The target was a DUF2087 domain-containing protein from Sphingomonadaceae, possibly a single domain of it: MYADELQQELLALDTVLQDREVNRNERATILIAECLGSGPMPGPEIIDRLHQLGFNRRHVGIRLERDRGGPWRRTDDGHYQLNP

The starting binder was an antibody Fv with a heavy and a light chain: VH: EVQLVESGGGLVQPGGSLRLSCAASGLELYKHPMSWVRQAPGKGLEWVSVFITLSFTLNADSVKGRFTISRDNSKNTLYLQMNSLRAEDTAVYYCARQTRSQILDVWGQGTTVTVSS VL: DIQMTQSPSSLSASVGDRVTITCRASQSIGIYLNWYQQKPGKAPKLLIYAASNLQSGVPSRFSGSGSGTDFTLTISSLQPEDFAIYYCQESEDNSFQLTFGPGTKVDIK

Computed backbone of the complex, before any changes:
Amino acid sequence: MYADELQQELLALDTVLQDREVNRNERATILIAECLGSGPMPGPEIIDRLHQLGFNRRHVGIRLERDRGGPWRRTDDGHYQLNP
Amino acid sequence: EVQLVESGGGLVQPGGSLRLSCAASGLELYKHPMSWVRQAPGKGLEWVSVFITLSFTLNADSVKGRFTISRDNSKNTLYLQMNSLRAEDTAVYYCARQTRSQILDVWGQGTTVTVSS
Amino acid sequence: DIQMTQSPSSLSASVGDRVTITCRASQSIGIYLNWYQQKPGKAPKLLIYAASNLQSGVPSRFSGSGSGTDFTLTISSLQPEDFAIYYCQESEDNSFQLTFGPGTKVDIK
């Protein structure tokens, strides 16, 4: 269970996204990018962090792969990293 | 070394439009939230808009529906499109890097917008 | 919305004086308060973050304190280059929106 500063920021951001009625797929993409803002992160950690916010684990996994090559990439060690 | 340079200010009539630019060097804009902050002549600082990540942005109520913040990662440049300008939008406009802890730790020099008949 | 006030709105002091500026938030913001210095014709510059942390490159004569609703910026021995306007800004992490205090002008007597 994550309770660190990043998790608090993710919760705050998702609260704003829900208030702005951002659709669930777009919310997931934005929150994944926020996880990656301070550096590379393993896929399982990203999935766990978003699941803690109420996202389905499979849905997060699908978003990670569907958006690969767009806002982020996967490195050899299984981490994800933002693209420029 | 780390610099933000605003441009695009000028004199414009009420109802007009301007686009401000903020070119960054020494930092990669896509990694950070970025804000526009303005200062009317003789007045204090007023937050205007933030680009948080990807395409998610927030605007102050005073500019909502009139101003649009955007970013071009290939040019490492932040923009503020200002439409339906009013006299009260007259100010120096600064761009600033916003940390995850909501601190503005890098500021540009500002660009002046004057809205007058 | 969080509203920020500062006192005094302006002050005059001599070089070498101890200067104290206060900032008050309309509700508790913990330690999430930043201070900026703005010299005439220049952009603001970060001085202090999270109430009491001195930004790199800022002289040690500057210090900050406080928590909750009441915060203080202190200049222990005013220098000629400290002639400026000082702004507080809340940095509570729930909204991504920023609120500045109205500023305190420090003039040389």
């Amino acid at each position: 269970m994550y309770a660190d500063e990043l998790q608090q920021e993710l919760l705050a951001l998702d609260t704003v996204l829900q208030d702005r009625e951002v659709n669930r797929n777009e919310r997931a993409t934005i929150l994944i990018a926020e996880c990656l803002g301070s550096g590379p992160m393993p896929g399982p950690e990203i999935i766990d962090r978003l699941h803690q916010l109420g996202f389905n684990r499979r849905h997060v996994g699908i978003r990670l792969e569907r958006d690969r090559g767009g806002p982020w990439r996967r490195t050899d060690d299984g981490h994800y990293q933002l693209n420029p | 070394e780390v610099q933000l340079v605003e441009s695009g200010g000028g004199l414009v009539q009420p109802g007009g439009s301007l686009r401000l630019s903020c070119a960054a060097s020494g930092l990669e804009l896509y990694k950070h939230p970025m804000s526009w902050v303005r200062q009317a002549p003789g007045k204090g600082l007023e937050w205007v808009s933030v680009f948080i990540t990807l395409s998610f942005t927030l605007n102050a109520d005073s500019v909502k529906g009139r101003f649009t913040i955007s970013r071009d990662n290939s040019k490492n440049t932040l923009y503020l499109q200002m439409n339906s300008l009013r006299a009260e939008d007259t100010a120096v406009y600064y761009c600033a890097r916003q940390t995850r802890s909501q601190i503005l730790d890098v500021w540009g020099q500002g660009t002046t917008v004057t809205v007058s008949s | 919305d969080i509203q920020m006030t500062q006192s005094p709105s302006s002050l005059s002091a001599s070089v070498g004086d101890r200067v104290t500026i206060t900032c008050r938030a309309s509700q508790s913001i913990g330690i999430y308060l930043n201070w900026y210095q703005q010299k005439p014709g220049k952009a603001p510059k970060l001085l202090i973050y999270a109430a009491s942390n001195l930004q790199s490159g800022v002289p040690s004569r500057f210090s900050g304190s406080g928590s909750g609703t009441d915060f203080t910026l202190t200049i222990s021995s005013l220098q000629p280059e400290d002639f400026a306007i000082y702004y507080c800004q809340e940095s509570e992490d729930n909204s991504f929106q920023l609120t500045f205090g109205p500023g305190t002008k420090v003039d040389i007597k």

The site was largely helical and combined a hydrophobic patch (Ala12, Leu13, Val16, Leu17, Ile30, Ala33), an acidic cluster (Glu5, Glu9, Glu34) and the target's C-terminal segment (Leu82, Asn83, Pro84). At the start, heavy Leu54, Phe56 and Leu58 of CDR-H2 covered the patch together with light Phe96 of CDR-L3. Heavy Arg100 and Ser101 of CDR-H3 met the cluster, and heavy Tyr30 of CDR-H1 lay against the C-terminal segment.

Residues are numbered sequentially along each chain; those of the binder are marked heavy or light, and the rest belong to the target. All structures and binding effects were computed, not measured. Each variant was made from, and compared with, the best design so far, called the template.

## Variant 1

Heavy Y30V, T53I, F56M and R100S together greatly reduced predicted binding. In the template, heavy Arg100 formed salt bridges with Glu9 and Glu34, while heavy Tyr30 and Phe56 supplied aromatic packing. Losing the charge and the rings plausibly weakened several parts of the interface, but the variant could not be placed reliably on the target.

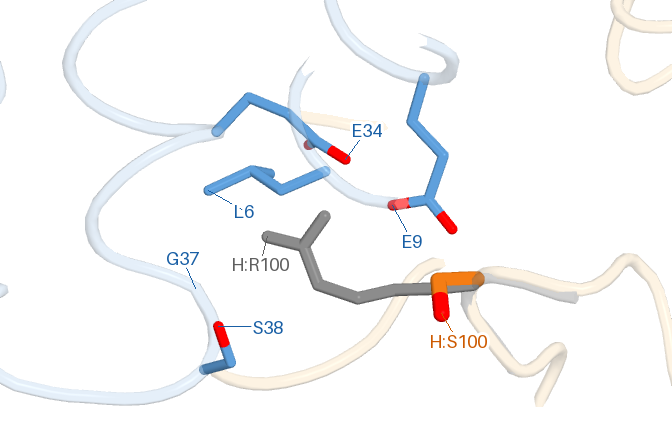
Heavy R100S, overlaid on the template's pose near Glu9 and Glu34, with the old side chain gray, the new one orange and target residues blue. Only one of the repeated predictions is pictured each time, with dashes for its possible hydrogen bonds; the text follows the consensus of the predictions, so the two can differ.

## Variant 2

Heavy R100E with light D93Y was predicted to be strongly deleterious. No dependable pose emerged. Light Asp93 had only grazed Gln8 and Ala12, so the likelier cause was the charge reversal, which would set a carboxylate against Glu9 and Glu34.

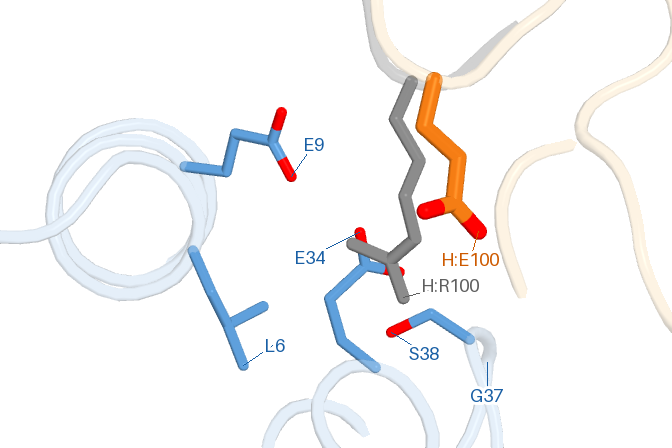
Heavy R100E, overlaid on the template's pose beside Glu9, Glu34 and Gly37.

## Variant 3

Combining heavy Y30R, S55L and R100K with light D93R gave a poorer predicted binder. Lysine preserved the charge of heavy Arg100 but lacked the guanidinium group, which can share hydrogen bonds among several acceptors. That may have mattered, although the pose was uncertain and the other mutations could have contributed.

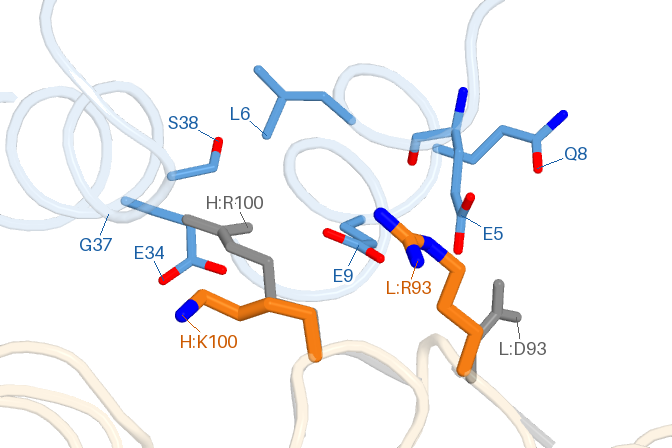
Heavy R100K and light D93R, overlaid on the template's pose near Gln8, Glu9 and Glu34.

## Variant 4

Light Y32R and F96Y improved predicted binding, and both entered the template. Light Arg32 brushed Gln8, where tyrosine had made no lasting contact. Light Tyr96 kept the packing against Leu13 but not against Ala12. These small shifts did not clearly explain the gain, though added positive charge may have suited the acidic site.

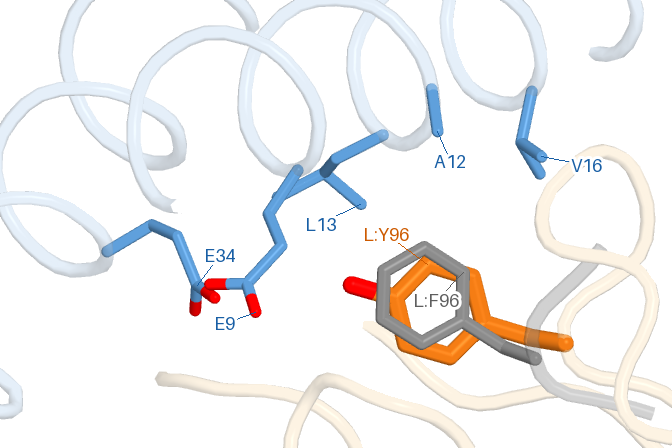
Light F96Y among Glu9, Ala12, Leu13 and Val16.

## Variant 5

Heavy S101D alone was predicted to be deleterious. The serine's hydrogen bond to Glu5 gave way to a marginal contact between aspartate and Glu9. Heavy Arg100 gained a salt bridge to Glu9 relative to the template, but heavy Tyr30 lost its packing against Asn83. The acidic cluster probably accommodated a neutral hydroxyl more readily than another negative charge.

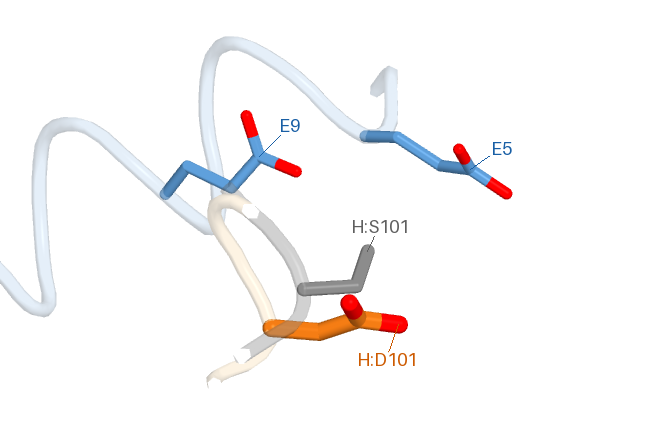
Heavy S101D beside Glu5 and Glu9.

## Variant 6

Heavy P33K alone gave a far better predicted binder, which became the template. Proline had made no stable contact from this CDR-H1 position, whereas lysine formed salt bridges with Glu9 and Glu34. Heavy Arg100 also shifted, exchanging its packing against Glu34 and Gly37 for Glu5 and Leu6 and adding a hydrogen bond to Ser38. The gain most likely came from bringing a further positive charge into the acidic cluster.

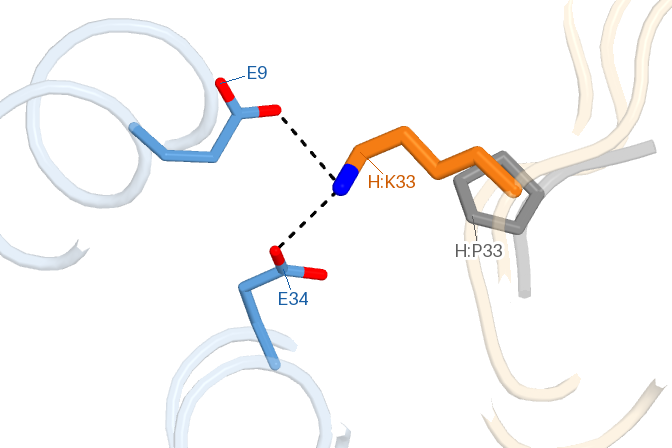
Heavy P33K with Glu9 and Glu34.

## Variant 7

With heavy Y30N, L54N and Q102Y and light N94D, predicted binding was sharply reduced. The complex was not modelled with confidence. Heavy Leu54 had rested against Thr29, Ile30 and Ala33, a surface ill suited to asparagine, and heavy Gln102 had hydrogen-bonded to Glu9. Disturbing either could have contributed.

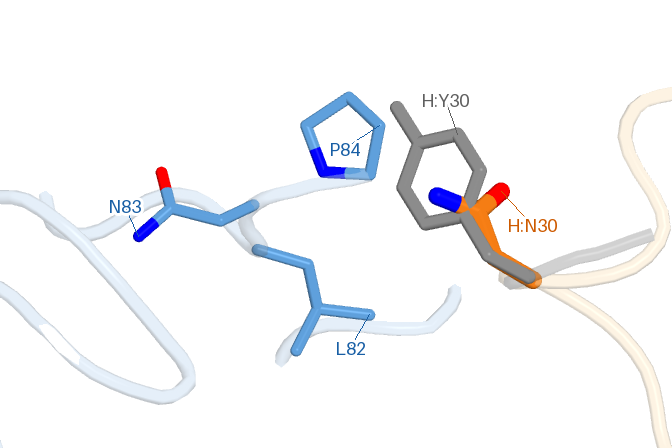
Heavy Y30N, overlaid on the template's pose at Leu82, Asn83 and Pro84.

## Variant 8

Heavy L54V, F56Y, L58I and Q102M produced a much poorer predicted binder. The shorter heavy Val54 retained packing only with Ala33. Heavy Tyr56 kept Leu17 and Ile30 but traded Leu13 and Val16 for Val22, heavy Ile58 met Arg20 instead of Val16, and heavy Met102 lost the hydrogen bond to Glu9. Mostly conservative mutations thus appeared to add up to poorer coverage of the hydrophobic patch.

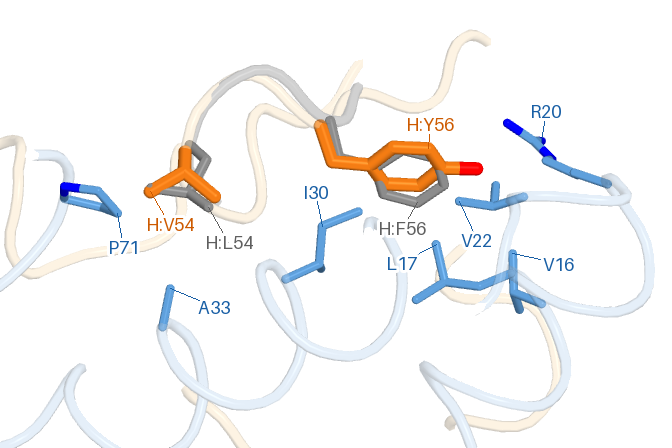
Heavy F56Y and L54V near Val16, Leu17, Val22, Ile30 and Ala33.

## Variant 9

The set of heavy Y30V, L58E and R100H and light S95Y was predicted to be highly deleterious. Heavy His100 still lay against Glu5 and Glu9 but lacked arginine's salt bridge to Glu34 and its hydrogen bonds to Ser38 and the Glu34 backbone. Heavy Glu58 gave up Val16 to pair with Arg20, while heavy Ile52 and Phe56 lost Leu13 and Ile30, respectively. The new ion pair evidently did not offset the combined losses.

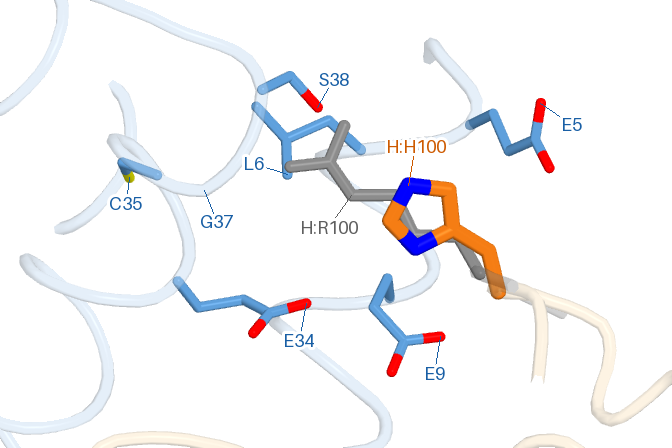
Heavy R100H among Glu5, Glu9, Glu34 and Ser38.

## Variant 10

The single mutation heavy L54P greatly reduced predicted binding. No reliable pose was obtained. Proline presumably could not reproduce leucine's reach across Thr29, Ile30 and Ala33, and its constrained backbone may have distorted CDR-H2.

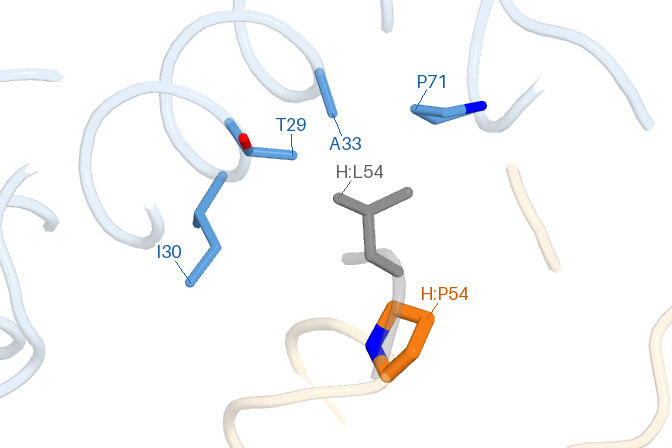
Heavy L54P with Thr29, Ile30, Ala33 and Pro71.

## Variant 11

Heavy K31L left predicted binding essentially unchanged and was not retained. Lysine had skimmed Gly37, whereas leucine packed against Leu82. Extra nonpolar contact with the C-terminal segment seemed to be worth little.

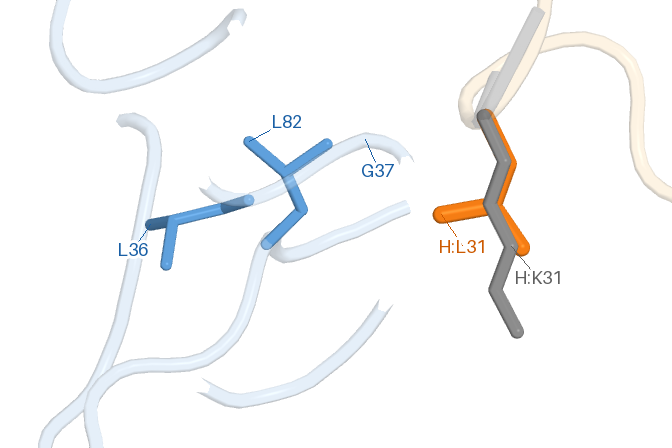
Heavy K31L near Leu36, Gly37 and Leu82.

## Variant 12

Pairing heavy Y30I with K33Y yielded a far poorer predicted binder. Heavy Tyr33 packed against Glu34 and hydrogen-bonded to it, but lysine's salt bridges were gone. Heavy Ile30 held only Leu82, and heavy Ile52 and Leu58 lost their packing on the hydrophobic patch. Given variant 6, the missing charge was the more probable cause.

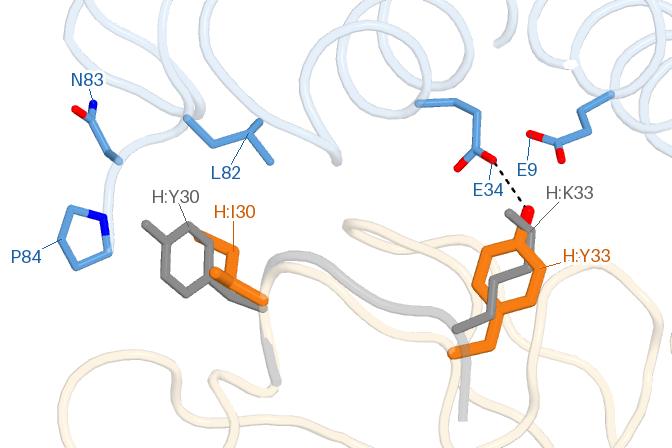
Heavy Y30I and K33Y with Glu9, Glu34, Leu82, Asn83 and Pro84.

## Variant 13

Heavy Y30R, L54F and F56M, together with light N94D, were predicted to be severely deleterious. The variant had no well-defined pose, so its contacts offered no explanation. Both CDR-H2 replacements remained hydrophobic, so any part they played probably reflected their shape.

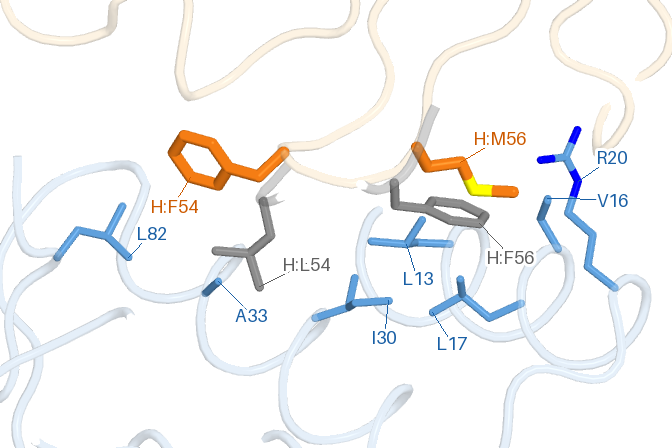
Heavy F56M and L54F near Leu13, Val16, Leu17, Ile30 and Ala33.

## Variant 14

Heavy T53R, together with light D93N, S95T and Y96F, was predicted to be beneficial, and all four were carried forward. Heavy Thr53 had scarcely reached Ile30 and Ala33, whereas arginine lay along Ala33 and Glu34 and formed a salt bridge with the latter. The restored light Phe96 gave up a hydrogen bond that tyrosine had by then formed with Glu9, but added packing against Ala12. Light Asn93 removed a negative charge and came into slight contact with Glu9 and Ala12, while light Thr95 stayed at the edge of Val16. The new salt bridge was a plausible contributor, but no variant isolated it.

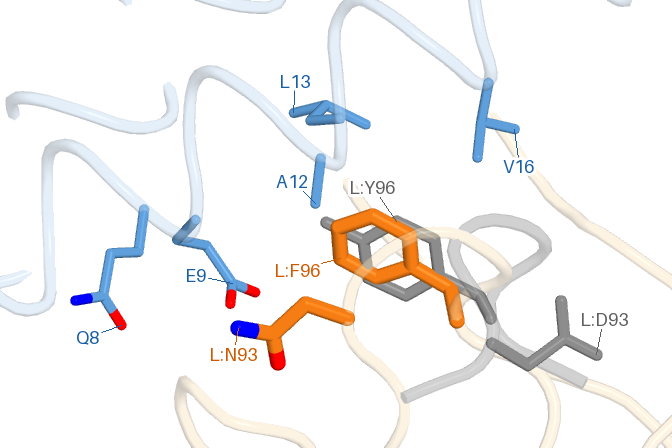
Light Y96F and D93N among Gln8, Glu9, Ala12, Leu13 and Val16.

## Variant 15

After heavy K33H and R100W, predicted binding was greatly reduced. Heavy His33 hydrogen-bonded to Glu34 in place of lysine's salt bridge to Glu9. Heavy Trp100 packed against Leu6, Glu9 and Ser38 without arginine's salt bridge or hydrogen bonds, and heavy Leu54 and Phe56 both lost Ile30. Aromatic rings appeared to be poor substitutes for cations at the acidic cluster.

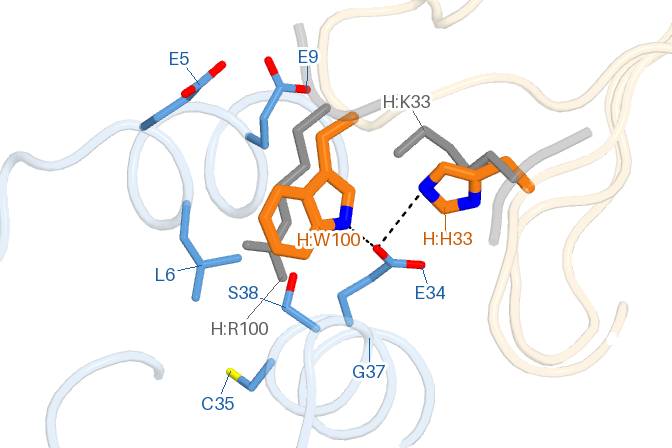
Heavy R100W and K33H near Leu6, Glu9, Glu34 and Ser38.

## Variant 16

Heavy L54I was predicted to be neutral, so the template kept leucine. Isoleucine preserved the contacts with Thr29, Ile30 and Ala33 and added Pro71, while heavy Phe56 picked up Val22. An aliphatic side chain of this size seemed sufficient, and the extra contacts brought no evident advantage.

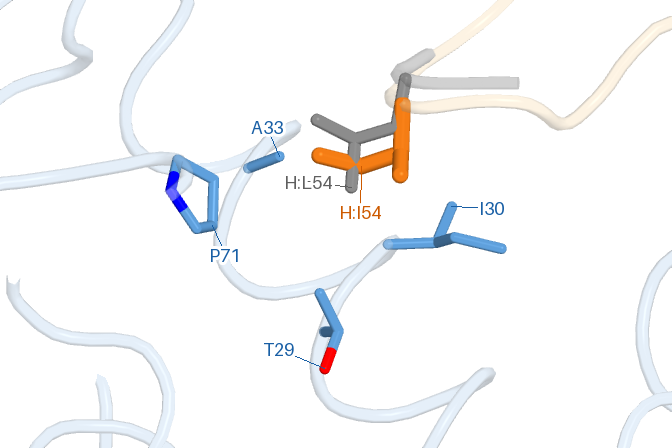
Heavy L54I with Thr29, Ile30, Ala33 and Pro71.

## Variant 17

With heavy Y30L and S55D, predicted binding was about the same, and neither was adopted. Heavy Leu30 kept Leu82 but not Asn83 or Pro84, and heavy Asp55 lost serine's faint contact with Glu26. This tolerance suggested that losing the heavy Tyr30 ring was not the main fault in earlier combinations.

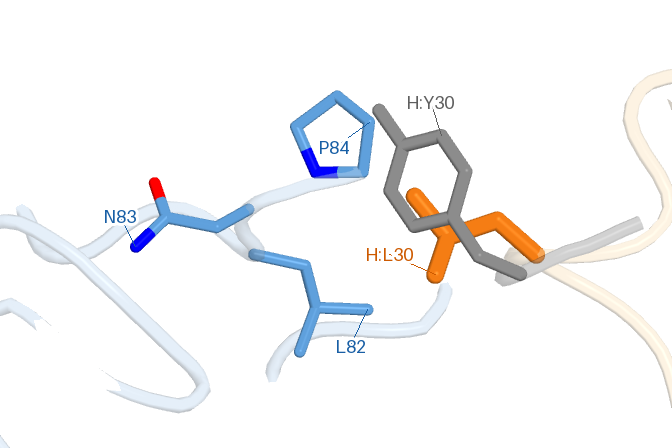
Heavy Y30L beside Leu82, Asn83 and Pro84.

## Variant 18

Heavy L54V and F56A gave a poorer predicted binder. Heavy Phe56 had spanned Leu13, Val16, Leu17, Arg20 and Ile30, of which alanine retained only Ile30, and heavy Val54 just reached Ile30 and Ala33. New hydrogen bonds from heavy Ser55 to Glu26 and from the heavy Thr57 backbone to Arg20 apparently could not make up for the lost hydrophobic packing.

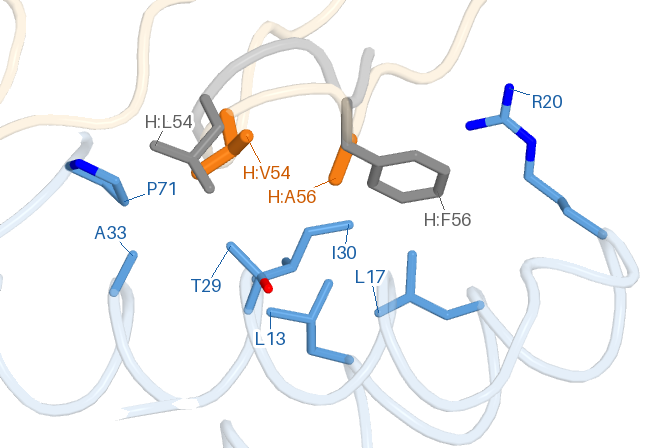
Heavy F56A and L54V near Leu13, Leu17, Arg20, Ile30 and Ala33.

## The resulting design

The best design overall was variant 14: VH: EVQLVESGGGLVQPGGSLRLSCAASGLELYKHKMSWVRQAPGKGLEWVSVFIRLSFTLNADSVKGRFTISRDNSKNTLYLQMNSLRAEDTAVYYCARQTRSQILDVWGQGTTVTVSS VL: DIQMTQSPSSLSASVGDRVTITCRASQSIGIRLNWYQQKPGKAPKLLIYAASNLQSGVPSRFSGSGSGTDFTLTISSLQPEDFAIYYCQESENNTFQLTFGPGTKVDIK

It carried heavy P33K and T53R and light Y32R, D93N and S95T, with light position 96 back at phenylalanine. It was a far better predicted binder than the starting Fv, and its interface was modelled with confidence.

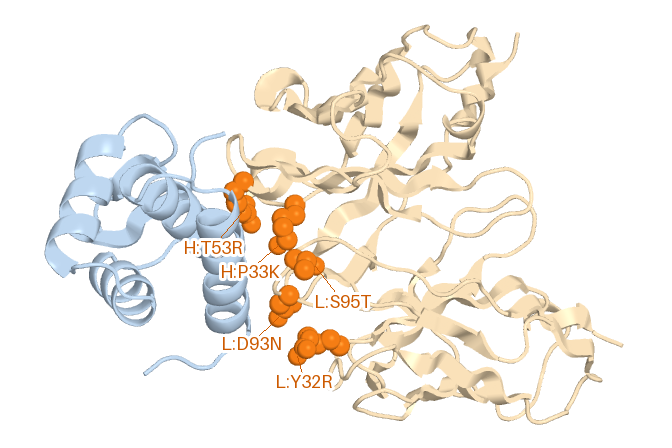
The whole final complex, with the target pale blue, the binder pale orange and side chains that differ from the start as orange spheres.

The predictions favored long, positively charged side chains at the acidic cluster. The clearest case was heavy Lys33, whose benefit was seen in isolation and which paired with Glu9 in the final design. Heavy Arg53 and Arg100 both paired with Glu34, although these positions were changed only in combinations. Every variant lacking heavy Arg100 was a poorer predicted binder, even the one with lysine. Neutral hydrogen-bonding residues, heavy Ser101 and Gln102, completed this network at Glu5 and Glu9.

At the hydrophobic patch, the predictions favored leucine or isoleucine at heavy 54 and, on the evidence of combined mutations, phenylalanine at heavy 56, supported by heavy Ile52 and Leu58 and light Phe96. Heavy positions 30, 31 and 55 tolerated some change without gain. The changes to avoid were those that accompanied reduced predicted binding: adding acidic residues or removing cations opposite the glutamates, placing proline at heavy 54, and making the side chains over the patch smaller or more polar.